# Designing a minibinder against a Boloprevirus coat protein

The target is a coat protein from Boloprevirus, possibly just one domain of it.

Target sequence: MITNMANLALVDKAATPVTHQFTPAPSANGLPRWVDKEHNGGIAIGYAQVSYRIKEPVNGNGLYRHSLDFVFPKVDTTVPARPVLAGISRAKVEFTFPDVLNDQERKDIVQMVHMTLFQGSASTLGDNIAVQAQPY

The binder is an 81-residue minibinder.

Starting sequence: GSIDYEFDPKTGQIRANVNFDDGELYIAAIYPDKDGELRINIADLPEGEERDEVRDALVSLAEEVAEKYGLTIPEDIFIDN

Structure prediction before any mutation:
């Protein structure tokens, strides 16, 4: 459980795995945000980021929404003096929890989401997403 | 909605963080492209009226930053959606 903002250390799937440090950089509205300023060689338009938001229920429906948003710009440096954005990838994980759930029930769902991508070094759907290949 | 940004005077680039009214956080960028033309990239923003408002605000931001740093804005500004 994260109570104070500290670095978010995320490990990739390179042949030799690399740890990427996302440093705390809360948004202007105080939302939890972490930025990897080394992504794309430190080019500012290419910083990667992770953000977290809780949305309280609206209209009394008792639904809490949690979003975890990942942003990974890709920078084209073929003209080194003029780096440009080639594209922006976004990954979003959203949880919608009715207020009848307890902490353990929510934790179990979060764990199962984690395991649908990878289980340790083994892939579940993680490689399917990476190679863009639907299972059959 | 609000925008905060970082300007890098070495490259002429602006990295923007855009808060939408629904509380979602997106990114945008303003930078010279390979040919020196000014680009505003809003591809991370969802389509709609708020995206159009943010696009206009980013044009104004580019003008504000250029004035502050004594830079000239090209006549044409290209939008990447």
């Amino acid at each position: 459980m994260i109570t104070n903002m500290a670095n978010l250390a995320l490990v990739d799937k390179a042949a030799t795995p690399v740890t990427h440090q996302f440093t705390p950089a809360p948004s202007a509205n105080g939302l939890p945000r972490w930025v990897d300023k080394e992504h794309n060689g430190g080019i500012a338009i290419g910083y990667a980021q992770v953000s977290y938001r809780i949305k309280e229920p609206v209209n009394g429906n008792g639904l809490y929404r949690h979003s975890l948003d990942f942003v990974f710009p890709k920078v084209d440096t073929t003209v080194p003096a003029r780096p440009v954005l080639a594209g922006i990838s976004r990954a979003k994980v959203e949880f919608t929890f009715p207020d009848v759930l307890n902490d353990q029930e929510r934790k179990d769902i979060v764990q199962m989401v984690h395991m649908t991508l990878f289980q340790g070094s083994a892939s579940t759907l993680g490689d399917n997403i990476a190679v863009q290949a639907q299972p059959y | 909605g609000s925008i905060d940004y970082e300007f890098d005077p070495k490259t002429g680039q602006i990295r923007a963080n855009v808060n939408f009214d629904d509380g979602e956080l997106y990114i945008a960028a303003i930078y010279p492209d390979k040919d020196g033309e000014l680009r505003i990239n809003i591809a991370d923003l969802p389509e709609g009226e708020e995206r159009d408002e943010v696009r206009d605000a980013l044009v104004s931001l580019a003008e504000e930053v250029a004035e502050k740093y004594g830079l000239t804005i090209p006549e044409d500004i290209f939008i990447d959606n």

The site spans several target strands and their neighbouring loops. It offers basic side chains, including Arg33, Lys37, Lys55 and Arg90, and nonpolar ones, including Ile43, Ile45, Val84 and Leu85.

All structures here are predicted, and each mutation's effect is inferred from how a model rates the interface, with nothing measured. Every mutant is compared with the parent sequence, the best design up to that point.

## 1. Q13E+R15H

Q13E+R15H is predicted to destabilize the complex severely. In the binder's second strand, Gln13 rests against target Ile45, while Arg15 hydrogen-bonds to target Gln49 and the Tyr47 backbone. The mutant cannot be placed reliably. Adding a charge beside a nonpolar residue and shortening a hydrogen-bond donor could both be costly, but this pair cannot separate them.

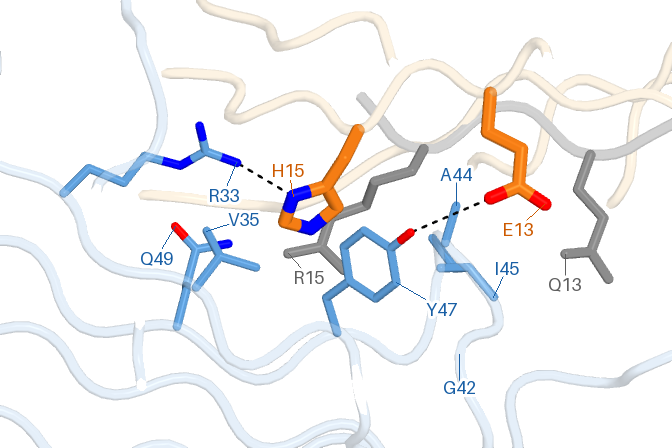
Q13E+R15H near target Ile45, Tyr47 and Gln49, with old side chains gray, new ones orange and target residues blue. Only one of the repeated predictions is pictured each time, with dashes for its possible hydrogen bonds; only those that persist from model to model count as bonds in the text.

## 2. N19K+Y31N

With N19K+Y31N, the modelled interface deteriorates sharply. Binder Asn19 only grazes the target, whereas Tyr31, in the third strand, covers target Ile45, Val84 and Leu85. No dependable pose emerges. A small polar asparagine seems a poor cover for that hydrophobic patch, though the added lysine may share the blame.

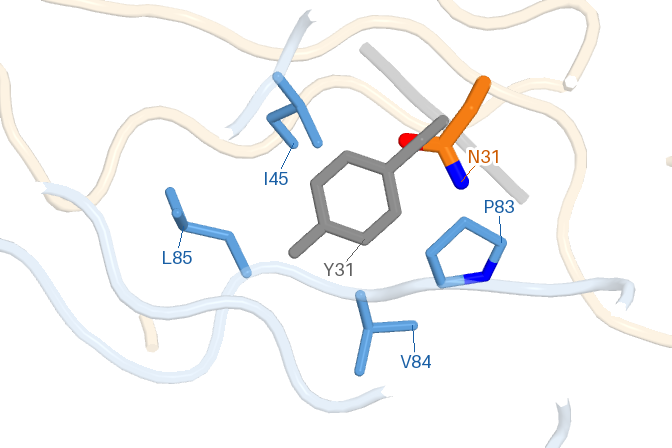
Y31N beside target Ile45, Val84 and Leu85.

## 3. D4S

D4S leaves computed binding about level. Asp4, in the binder's first strand, touches target Ala28 and hydrogen-bonds to its backbone, while serine only brushes it. That hydrogen bond appears dispensable, and the parent sequence stays.

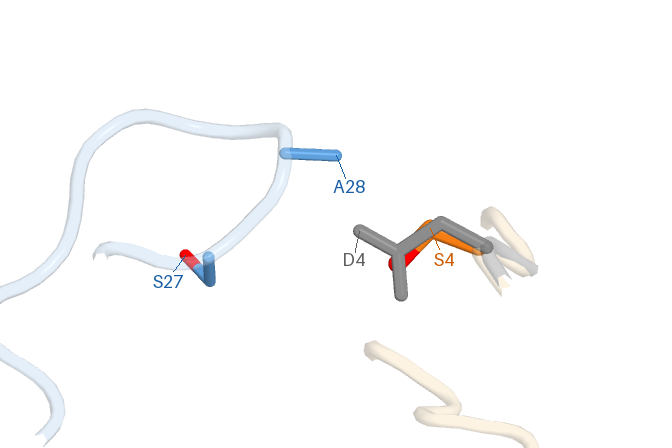
D4S near target Ser27 and Ala28.

## 4. R15H

R15H alone gives a predicted loss. Histidine keeps the contact with target Tyr47 and the hydrogen bond to Gln49, but its backbone partner switches from Tyr47 to Ala44. Arginine's reach seems to be worth more than any repulsion from nearby target Arg33. The loss is smaller than in mutant 1, suggesting that Q13E added to the damage there.

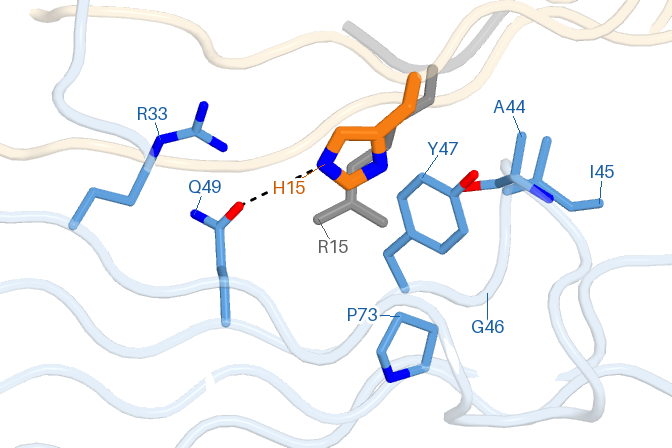
R15H among target Arg33, Ala44, Tyr47 and Gln49.

## 5. L25D

L25D ranks about even with the parent sequence. In the binder's third strand, Leu25 lies against target Ser27 and Arg33. Aspartate trades this packing for a salt bridge to Arg33 and keeps the backbone hydrogen bond to target Arg90. The new charge pair may simply offset the lost packing, and the mutation is not kept.

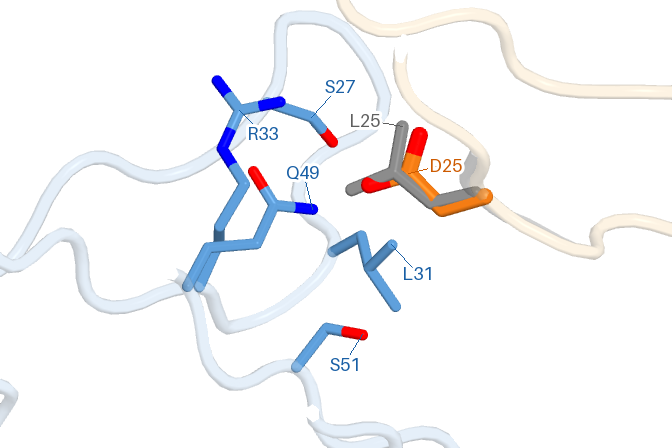
L25D near target Ser27, Leu31 and Arg33.

## 6. E6P+Y26L

Computed binding drops steeply with E6P+Y26L. Binder Glu6 forms a salt bridge with target Lys37, and binder Tyr26 leans on target Arg90. The mutant's placement is uncertain. Proline removes the charge and fits strands poorly, while leucine lacks an aromatic face for the arginine, so either could be responsible.

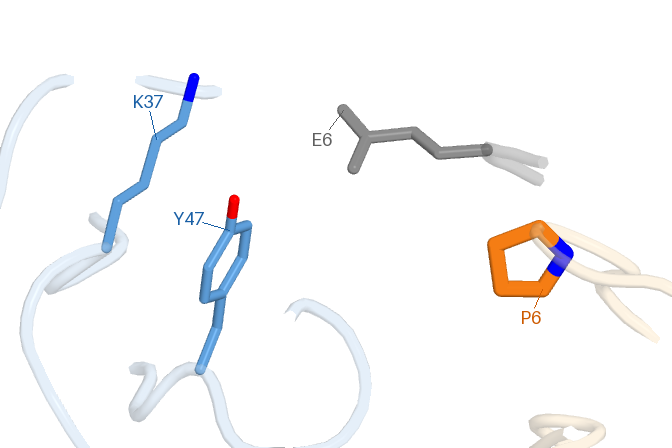
E6P near target Lys37 and Tyr47.

## 7. I77L

I77L ranks worse. Neither side chain makes a consistent target contact from this binder loop. Elsewhere, binder Asp8 gains a hold on target Ala44, but binder Tyr31 loses target Ile45 and Leu85, and binder Lys34 loses its salt bridge to target Asp76. The effect is presumably indirect, perhaps through the binder's own packing.

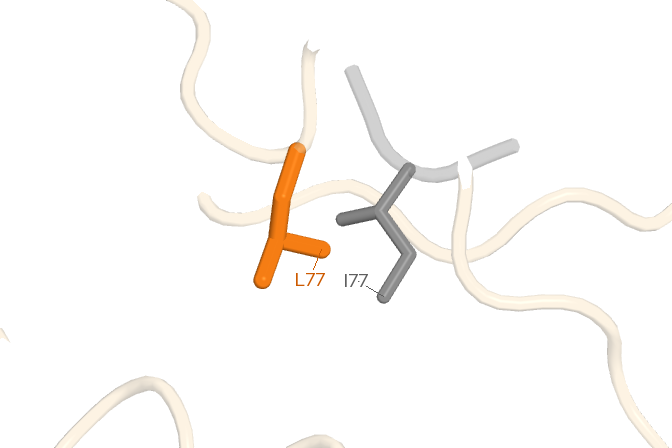
I77L, with no target residue close enough to be drawn.

## 8. Y26D

Y26D brings a large predicted loss and leaves no trustworthy pose. Aspartate might seem a natural partner for target Arg90, but it removes the broad ring that binder Tyr26 lays against that residue. It also favors strands less than tyrosine does. The ring's shape probably matters more here than an opposite charge.

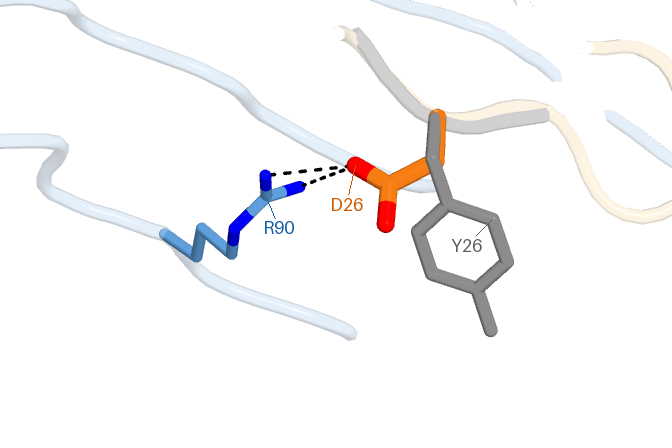
Y26D beside target Arg90.

## 9. A29S

The modelled interface deteriorates badly with A29S. Ala29, in the binder's third strand, sits against target Ile45, and the serine mutant cannot be positioned with confidence. A plausible reason is that a hydroxyl in this nonpolar spot gives up water without finding a hydrogen-bond partner.

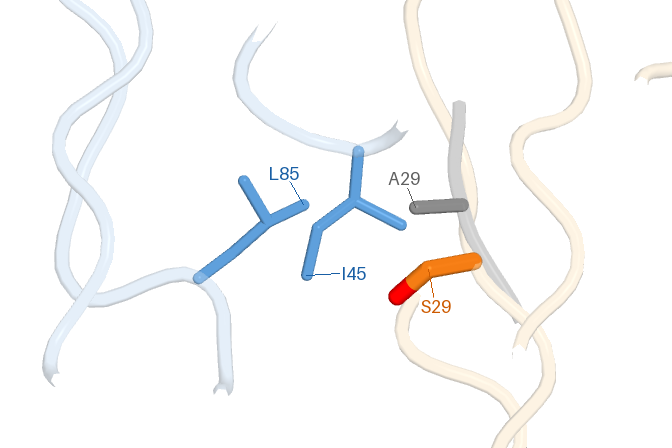
A29S near target Ile45 and Leu85.

## 10. E6K+N17Q

E6K+N17Q ranks far worse, with no reliable binding arrangement. Lysine replaces the binder's acidic partner for target Lys37 with a like charge. Glutamine lengthens binder Asn17, which hydrogen-bonds to target Arg33 from the second strand. Repulsion is a reasonable suspect, but the two effects are not separated.

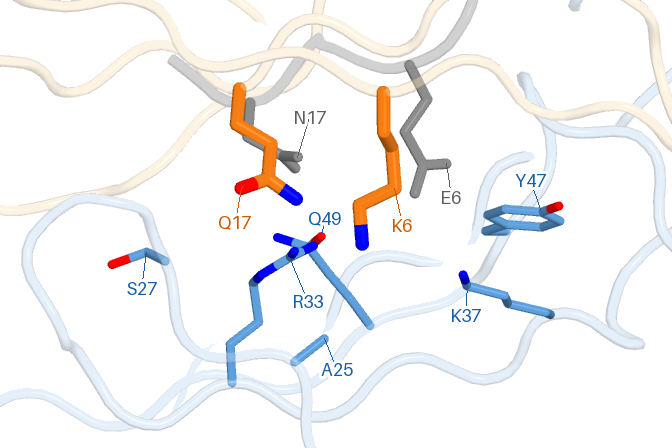
E6K+N17Q laid onto the parent's pose, near target Arg33, Lys37 and Tyr47.

## 11. E6R+D44E

E6R+D44E is predicted to destabilize the complex greatly, again leaving the pose in doubt. Arginine puts a positive charge opposite target Lys37. Glutamate extends the binder loop residue Asp44, which touches target Ile88 and pairs with Arg90. Every mutant lacking binder Glu6 has fared poorly, though each carries a second mutation.

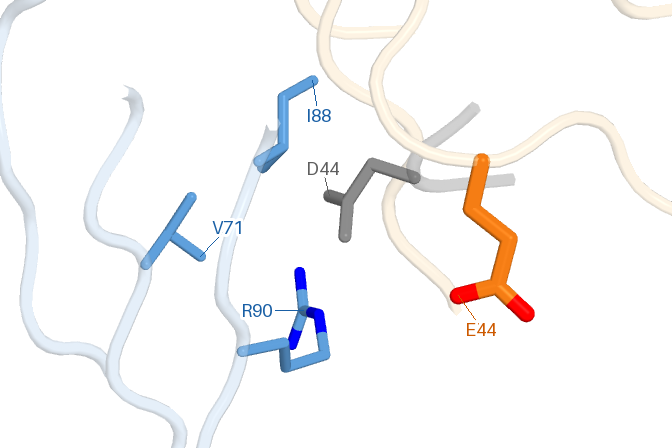
D44E laid onto the parent's pose, near target Val71, Ile88 and Arg90.

## 12. D4M

D4M makes no clear predicted difference. Methionine gives up the hydrogen bond to the target Ala28 backbone and only skims Pro26, Ala28 and Arg33. Together with D4S, this suggests that binder position 4 is a tolerant edge of the interface.

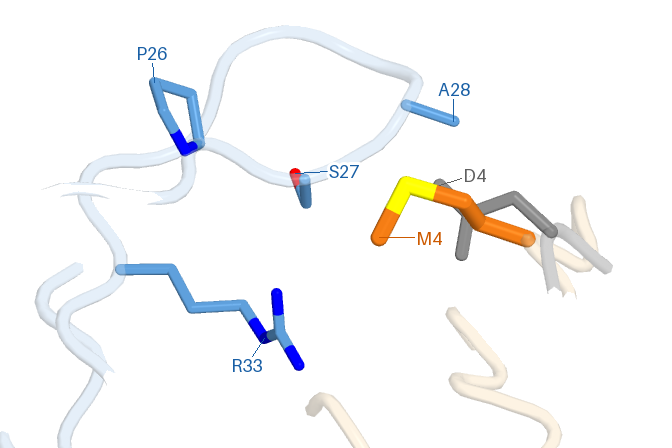
D4M near target Pro26, Ala28 and Arg33.

## 13. L25M

Computed binding goes up with L25M. Methionine retains leucine's contacts with target Ser27 and Arg33, along with the backbone bond to Arg90, and also reaches Leu31 and Ser51. Binder Asn17 loses its hydrogen bond to target Arg33. The longer, flexible side chain probably fills this space better than leucine or aspartate, and the mutant becomes the parent sequence.

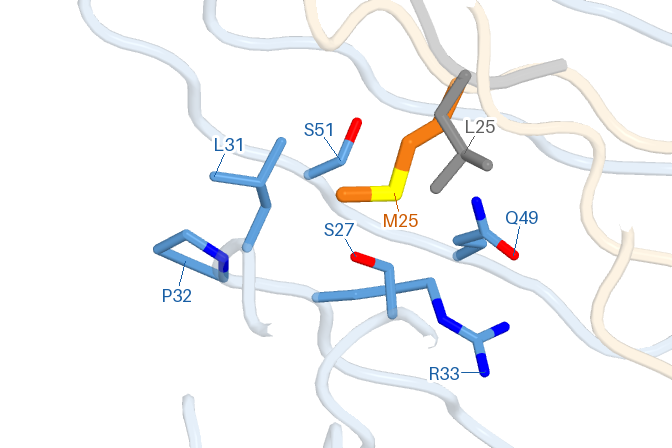
L25M among target Ser27, Leu31, Arg33 and Ser51.

## 14. T11Y

T11Y yields a predicted gain. Thr11, in a binder loop, has no lasting contact with the target, but tyrosine reaches target Ile43, Ala81 and Pro83. Nearby hydrogen bonds also rearrange, with binder Glu6 gaining target Tyr47 and binder Asp8 gaining the Ala44 backbone. Covering more nonpolar surface likely explains the gain, and Tyr11 joins Met25 in the parent sequence.

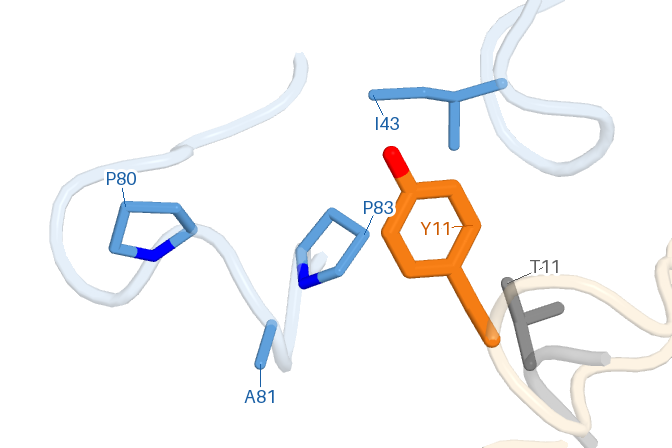
T11Y near target Ile43, Ala81 and Pro83.

## 15. Y31L

With Y31L, the modelled interface holds roughly steady. Binder Tyr31 now contacts target Ile45 and Val84, and leucine retains only Val84. A nonpolar side chain may suffice here, which would fit the poor showing of the asparagine-containing mutant 2. The parent sequence keeps tyrosine.

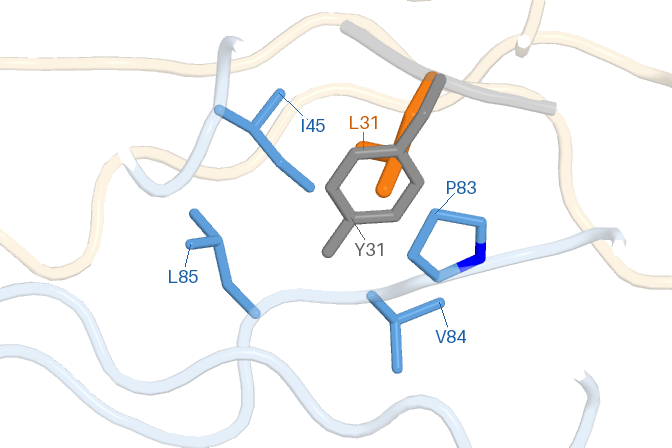
Y31L beside target Ile45, Val84 and Leu85.

## 16. Y11H+D33L

Y11H+D33L ranks about the same as the parent sequence. Histidine keeps target Pro83 but loses Ile43 and Ala81. At binder position 33, in the third strand, a glancing contact with target Arg82 becomes a backbone hydrogen bond. The changes may cancel, or a smaller ring may be enough at position 11. Neither is carried forward.

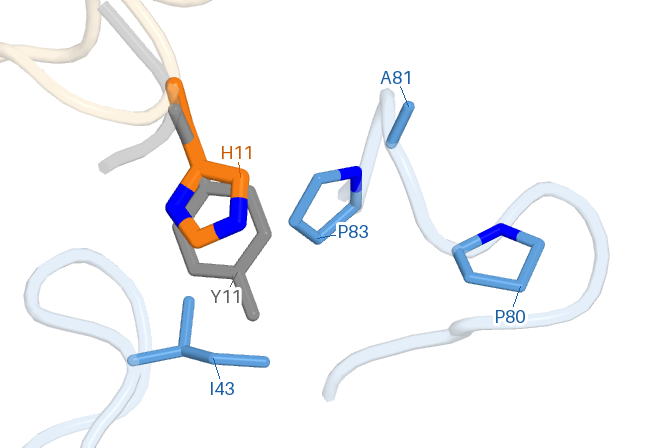
Y11H near target Ile43, Ala81 and Pro83.

## 17. S2H+Q13N

The modelled interface improves with S2H+Q13N. In the binder's first strand, histidine settles against target Ala28, which serine only grazes. Asn13 keeps glutamine's contact with target Ile45 but drops a hydrogen bond to the Pro83 backbone. Binder Lys34 also regains bonds to target Asp76 and Thr78. Neither mutation can be credited alone, and both enter the parent sequence.

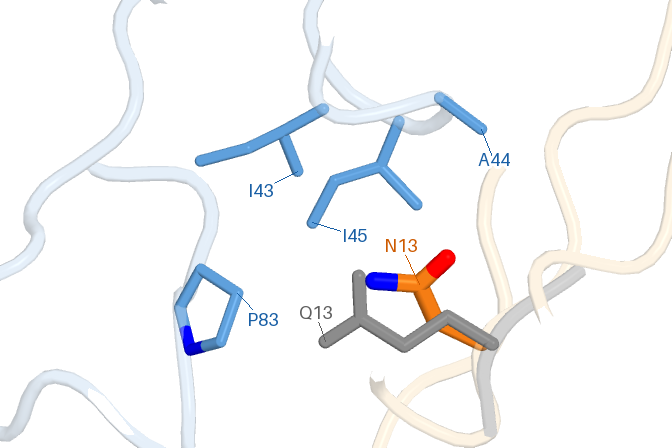
Q13N near target Ile43, Ile45 and Pro83.

## 18. N19E

N19E is neutral for computed binding. Asn19, in the binder's second strand, makes only faint contact with target Ser27 and Ala28, while glutamate hydrogen-bonds to Ser27 and Asn29. Such bonds may merely replace bonds to water, and the mutation is not retained.

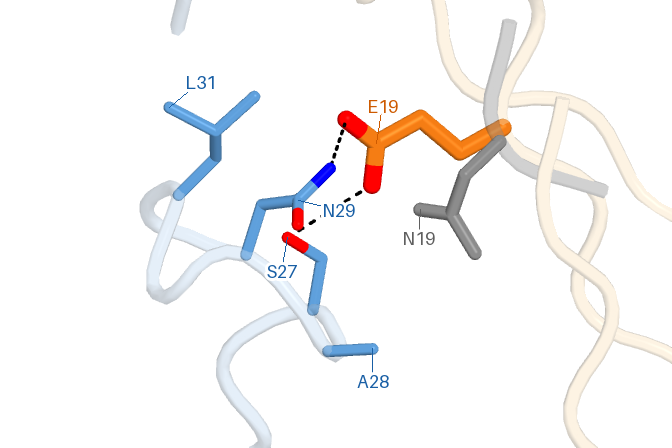
N19E near target Ser27, Ala28 and Asn29.

## What this target wants from a binder

The best design is mutant 17, carrying S2H+T11Y+Q13N+L25M. It ranks far better than the start, and its interface is predicted with confidence.

Final sequence: GHIDYEFDPKYGNIRANVNFDDGEMYIAAIYPDKDGELRINIADLPEGEERDEVRDALVSLAEEVAEKYGLTIPEDIFIDN

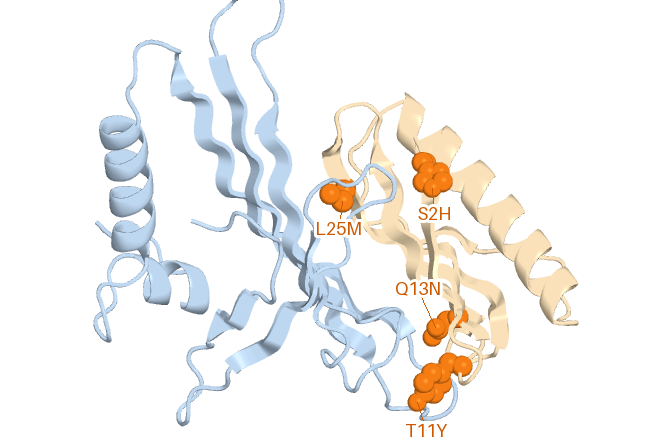
The final complex, with the target pale blue, the binder pale orange and side chains that differ from the start shown as orange spheres.

The predictions favor a binder whose third strand carries much of the interface. It takes a long, flexible methionine at position 25 to reach target Leu31 and Ser51, tyrosine at 26 against target Arg90, and a small nonpolar alanine at 29 against target Ile45. Position 31 accepts tyrosine or leucine over target Val84. A ring at binder position 11, with tyrosine the best supported, extends coverage to the target loops around Ile43 and Pro83.

Among polar residues, the predictions favor binder Arg15 beside target Tyr47 and Gln49, and binder His2 and Asn13 as a pair. Binder Glu6 opposite target Lys37 and Asp44 opposite target Arg90 look worth keeping, although neither was changed alone. Binder Glu24 and Lys34 supply further salt bridges but are untested, while positions 4 and 19 show some tolerance.

The modelled results argue against aspartate at binder position 26, serine at 29, histidine at 15 and leucine at the remote position 77, and less directly against a positive charge at 6. On this surface they tend to reward added packing, while a new salt bridge or hydrogen bond does not guarantee a predicted gain.